# Side-chain swaps in a minibinder against an HNH endonuclease motif protein

The starting design is a helical, 70-residue minibinder that sits against a stretch of strand, loop and short helix on its target, an HNH endonuclease signature motif containing protein from Enterobacteriaceae.

Target sequence: MQARIGQGNFRAECLRLYPAGPVTGITFQPLLRASHIKPWSACQTAKERLDPHNGLMLAAHIDTLFDSGWISFANEGDILISNHLDFVTCDKLNLPERIIALPKSSYNYLQWHREYIFKG

Starting design: MREYRFSPEEEEALREVGYIAISSGSQEELERRLTPEQRRRLREIQGKFSKTEIYFYMKRAGREEARRRR

Binder helix 4 supplies most of the interface. Its K51 lies along target I81, S82 and N83, T52 hydrogen-bonds to the target strand's backbone, and Y55 and F56 rest on a largely nonpolar surface around target I81. Further along, K59 hydrogen-bonds to target N94, and R60 forms a salt bridge with target E97. At the target's short helix, F87 and V88 are met by binder A21, Q27, L30 and M58.

All structures and outcomes here are computational predictions, not measurements. Each variant is made from, and compared with, the incumbent, meaning the best design so far.

## M1F

M1F is predicted to be neutral, and the starting design remains the incumbent. The methionine, in the binder's N-terminal loop, has no persistent contact, whereas phenylalanine leans on target D78. A salt bridge also appears between binder R63 and target D91, but these additions bring no evident advantage.

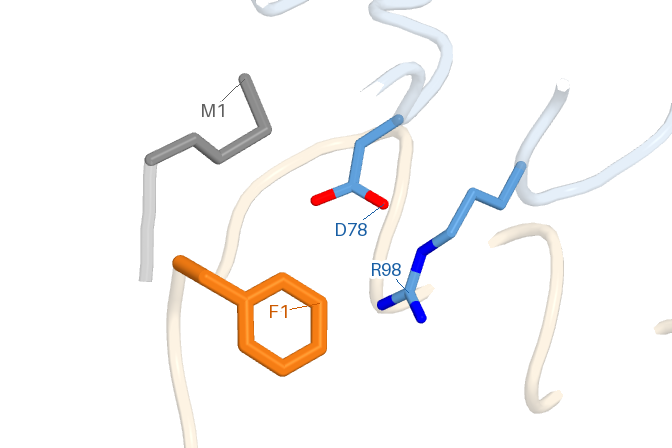
M1F near target D78 and R98, with the old binder laid onto the new pose, the old side chain in gray, the new in orange and target residues in blue. The close-ups each come from a single predicted structure, whose polar contacts are dashed; the discussion ignores those that don't recur across predictions.

## Q27R

With Q27R, predicted binding is weaker, and the swap is dropped. From binder helix 2, glutamine rests against target D86 and hydrogen-bonds to the backbone of F87 and V88. Arginine keeps only the D86 contact and forms no salt bridge, suggesting that the long side chain fits poorly despite its complementary charge.

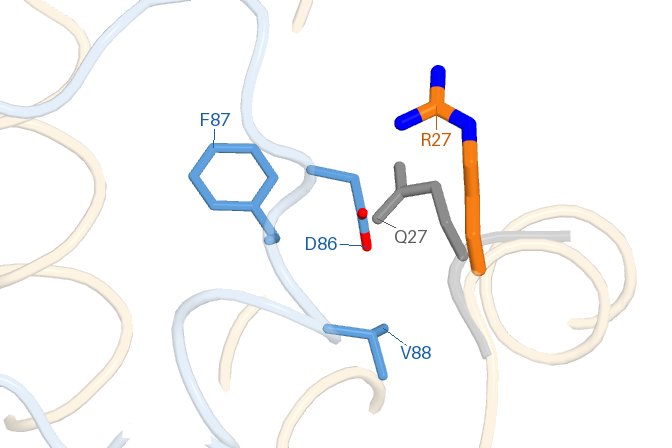
Q27R beside target D86, F87 and V88.

## K51R

K51R gives a predicted gain and becomes the incumbent. Like lysine, this helix 4 arginine lies along target I81, S82 and N83 and bonds to the L85 backbone. It adds hydrogen bonding with N83 and contact with F87, plausibly because the guanidinium group offers more donors and a flat face. Around target F87, binder L42, Q46 and I54 come into contact as A21 and Y55 withdraw.

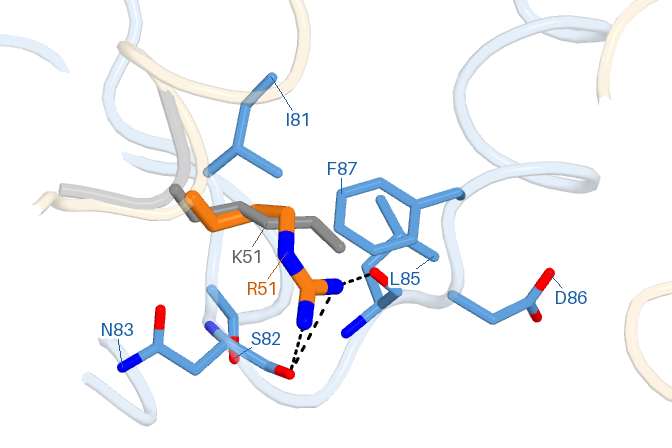
K51R with target I81, S82, N83, L85 and F87.

## Q27D

The Q27D variant is expected to be a much weaker binder and is not kept. Aspartate preserves the hydrogen bonds to the backbone of target F87 and V88, but places a negative charge close to target D86. Repulsion is the likely cause, although binder Q46 also loses contact with F87.

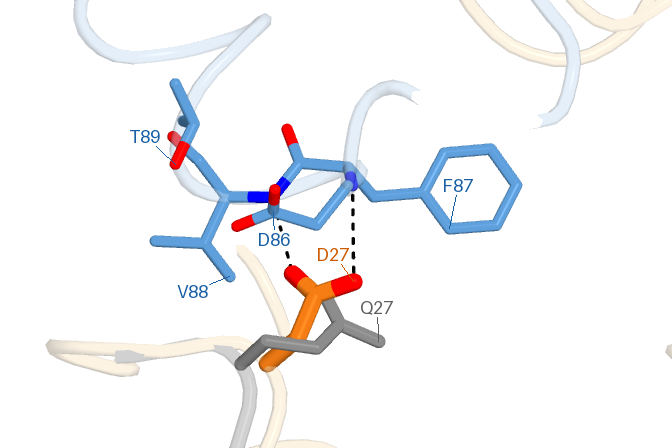
Q27D among target D86, F87, V88 and T89.

## L42Q and I54R

Together, L42Q and I54R produce a large predicted loss, so the incumbent stands. L42 in helix 3 and I54 in helix 4 both touch target F87, and neither replacement does. R54 instead hydrogen-bonds to target N83, while binder R51 loses its packing against I81 and S82. Removing nonpolar cover from the F87 ring may explain the result, but the effects of the swaps cannot be separated.

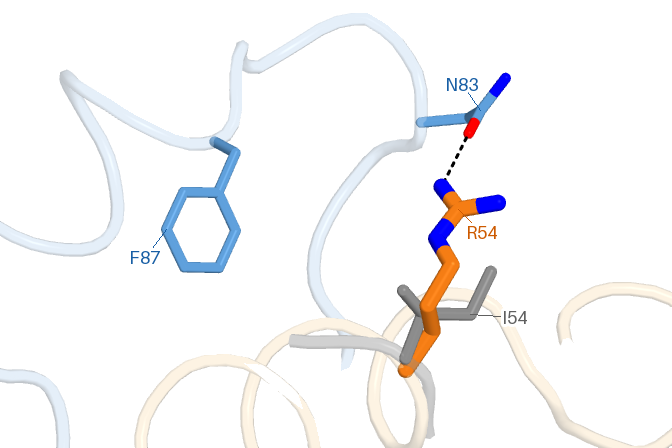
I54R with target N83 and F87.

## Q27I

Q27I is predicted to be deleterious and is set aside. Isoleucine still touches target D86, but its side chain cannot hydrogen-bond to the F87 and V88 backbone. A branched hydrocarbon is probably a poor match for this polar spot at the start of the target helix.

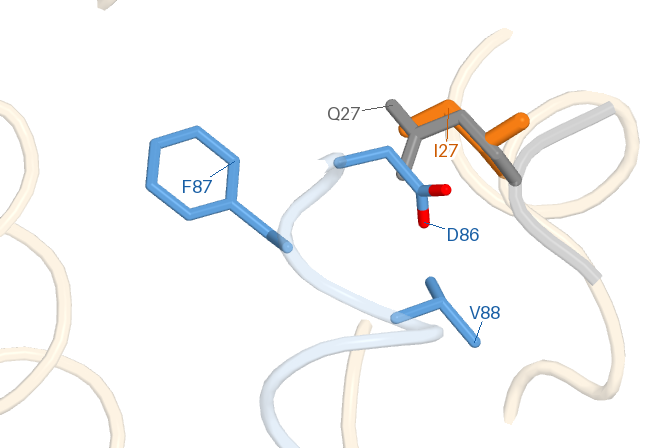
Q27I next to target D86, F87 and V88.

## S26P and Q27L

Predicted binding is far weaker with S26P and Q27L, and neither is retained. In the incumbent, the loop residue S26 only grazes target V88, while Q27 bonds to the adjacent target backbone. The variant cannot be placed reliably on the target, so its contacts are unknown. Proline may constrain the turn into helix 2 and leucine removes a polar group, but either or both could be responsible.

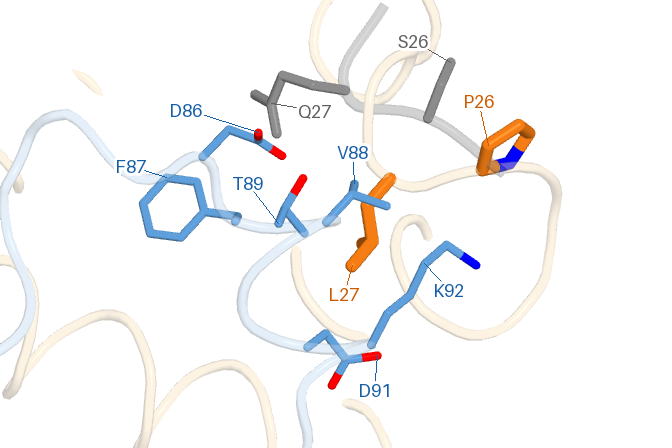
S26P and Q27L, laid onto the earlier design's pose, near target D86, F87, V88, T89, D91 and K92.

## Q27M

A predicted loss follows Q27M, leaving the incumbent unchanged. Methionine lies against target D86 and F87 but gives up glutamine's hydrogen bonds to the backbone. Since it is flexible and unbranched, its resemblance in outcome to isoleucine suggests that nonpolar character is itself a drawback here.

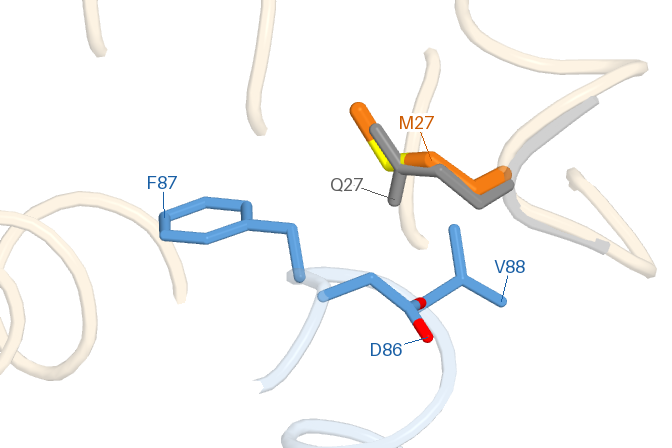
Q27M alongside target D86, F87 and V88.

## R51Y and K59R

The variant carrying R51Y and K59R is expected to be a stronger binder, and both helix 4 swaps are carried forward. Tyrosine keeps the packing along target I81, S82 and N83, and bonds to the backbone of L85 and F87 where arginine bonded to N83 and L85. R59 retains lysine's hydrogen bond to target N94 and also reaches the L95 backbone.

Binder A21 and Y55 return to target F87 in place of L42 and Q46, and Y55 gains a bond to the target D91 backbone. Better engagement of the target backbone may underlie the gain, though neither swap can be credited alone.

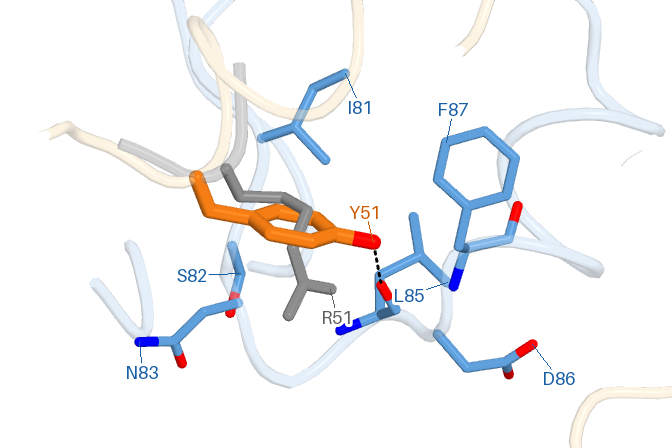
R51Y with target I81, S82, N83, L85 and F87.

## F56L

F56L weakens predicted binding and is discarded. The phenylalanine in helix 4 spans target I79, I81, P96 and E97, whereas leucine reaches only E97. Hydrogen bonds from binder Y55 to target D91 and from binder R59 to target N94 also disappear. Leucine is hydrophobic but appears too small to cover this patch.

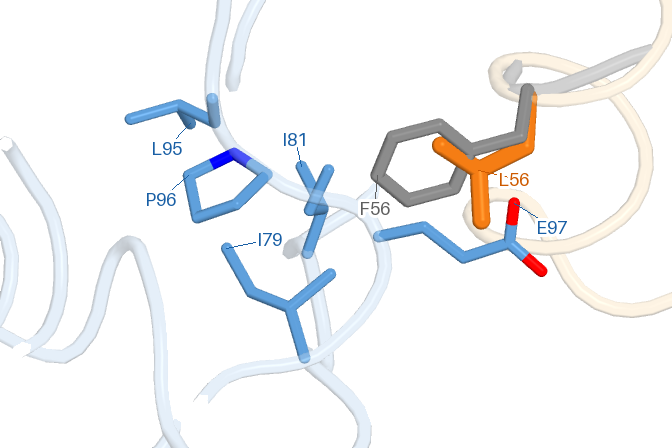
F56L facing target I79, I81, L95, P96 and E97.

## E3R and S24H

The combination of E3R and S24H is predicted to be deleterious, and the incumbent stays. Both positions lie in binder loops. Position 3 has no lasting target contact before or after, and histidine loses serine's marginal touch on target V88. Elsewhere, binder Q27 and R63 actually gain contacts, so the interface does not explain this result.

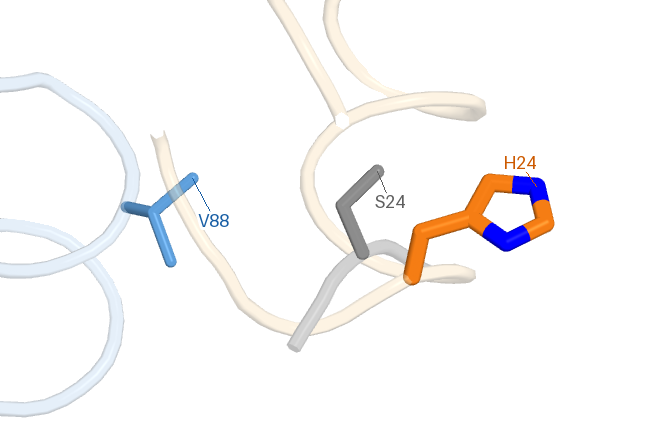
S24H near target V88.

## S26L and F56V

Pairing S26L with F56V brings a large predicted loss, and both are dropped. No dependable bound arrangement emerges for this variant. S26 contributes little direct contact in the incumbent, while F56 bridges the target's I79–I81 strand and P96–E97 loop. Shrinking that ring to valine is a plausible cause, in line with F56L, but the loop swap may contribute too.

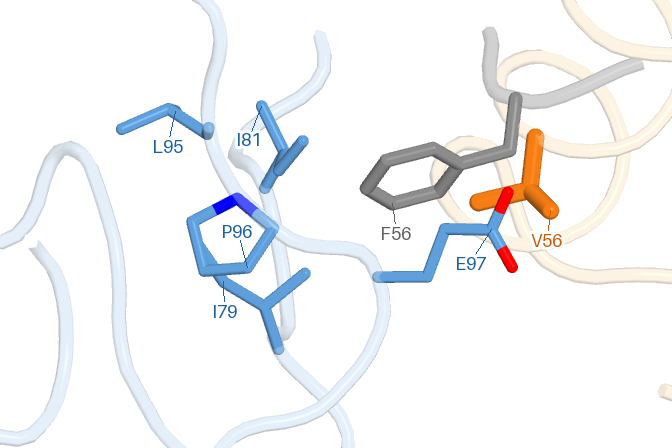
F56V with target I79, I81, L95, P96 and E97.

## L30I and R59Y

With L30I and R59Y, the design is expected to be a much weaker binder and does not replace the incumbent. In helix 2, isoleucine only skims target V88, against which leucine packs. Y59 rests on target D91 but lacks arginine's hydrogen bonds to N94 and the L95 backbone. Bonds from binder Q27 to target V88 and binder R63 to target N94 also vanish. New contacts, including a salt bridge from binder R60 to target E97, apparently fail to compensate, and each swap's share is unresolved.

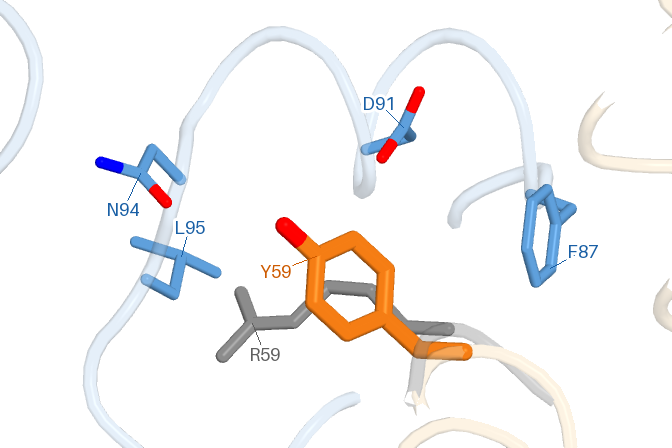
R59Y among target F87, D91, N94 and L95.

## Q27H

Predicted binding is about the same with Q27H, so glutamine stays. Histidine touches target D86 without bonding to the F87 and V88 backbone. Loss of those bonds therefore cannot alone explain the earlier results at this position. A compact, polar, largely uncharged side chain may be what matters, although the contacts do not distinguish histidine from arginine or isoleucine.

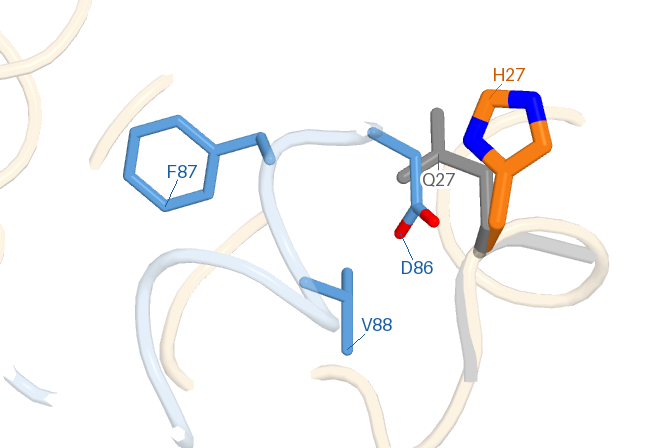
Q27H beside target D86, F87 and V88.

## A21L

A21L is predicted to be beneficial, and this variant becomes the incumbent. Alanine in helix 1 reaches only target F87, while leucine extends to V88 and D91 as well. Binder L30, Y51 and I54 also close in on F87. The larger side chain probably fills spare room and completes a hydrophobic cluster around the target helix.

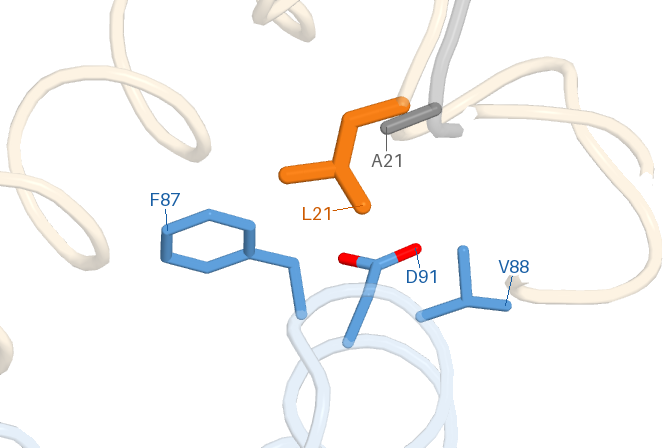
A21L with target F87, V88 and D91.

## F56A

F56A makes predicted binding far weaker and is not adopted. Alanine retains contact with target E97 but leaves I79, I81 and P96. Binder R59 trades its bond to the target L95 backbone for a salt bridge with D91, and binder R63 releases target N94. Taken with the milder loss for leucine, this suggests that the patch needs substantial nonpolar bulk.

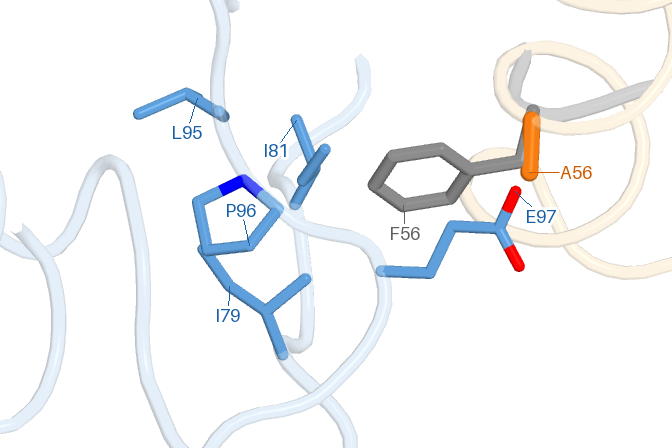
F56A opposite target I79, I81, L95, P96 and E97.

## I22L

The I22L swap is predicted to be neutral and is not carried forward. Either isomer at this helix 1 position only brushes target D91, so little changes locally. The salt bridge between binder R63 and target D91 is lost without evident cost.

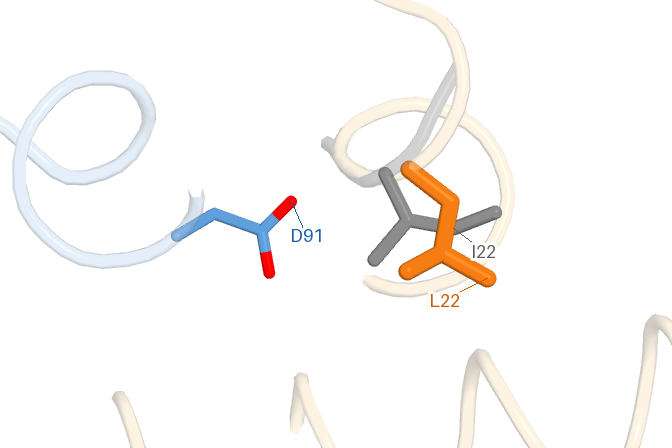
I22L near target D91.

## The final design: A21L, K51Y and K59R

The best design overall carries A21L, K51Y (reached through K51R) and K59R. Its predicted binding is much stronger than that of the starting design, and its interface is modelled with confidence.

Final design: MREYRFSPEEEEALREVGYILISSGSQEELERRLTPEQRRRLREIQGKFSYTEIYFYMRRAGREEARRRR

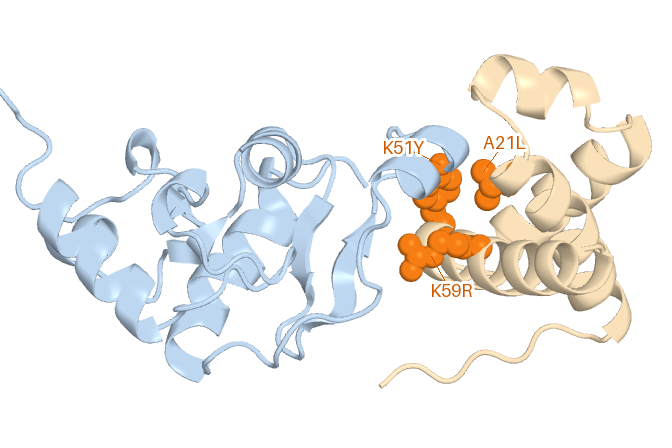
The final complex, with the target in pale blue, the binder in pale orange and the side chains changed by A21L, K51Y and K59R as orange spheres.

The predictions favor a binder that surrounds target F87 with nonpolar and aromatic side chains, here L21, L30, Y51, I54, Y55 and M58, with leucine preferred over alanine at position 21. They also favor a large hydrophobic group at binder position 56, where phenylalanine covers target I79, I81 and P96.

Around these patches, the favored design hydrogen-bonds mainly to the target backbone, through Q27, Y51, T52, Y55 and R59. Tyrosine at 51 and arginine at 59 are supported as a pair. Binder position 27 appears to suit a neutral polar residue, either glutamine or histidine.

The predictions argue against smaller residues at 56 and against charged or nonpolar residues at 27, especially aspartate beside target D86. Polar replacements at 42 and 54, the L30I and R59Y pair, and the E3R and S24H pair are also disfavored, though only as combinations. An added N-terminal contact or a salt bridge from binder R63 to target D91 seems to make little difference to predicted binding.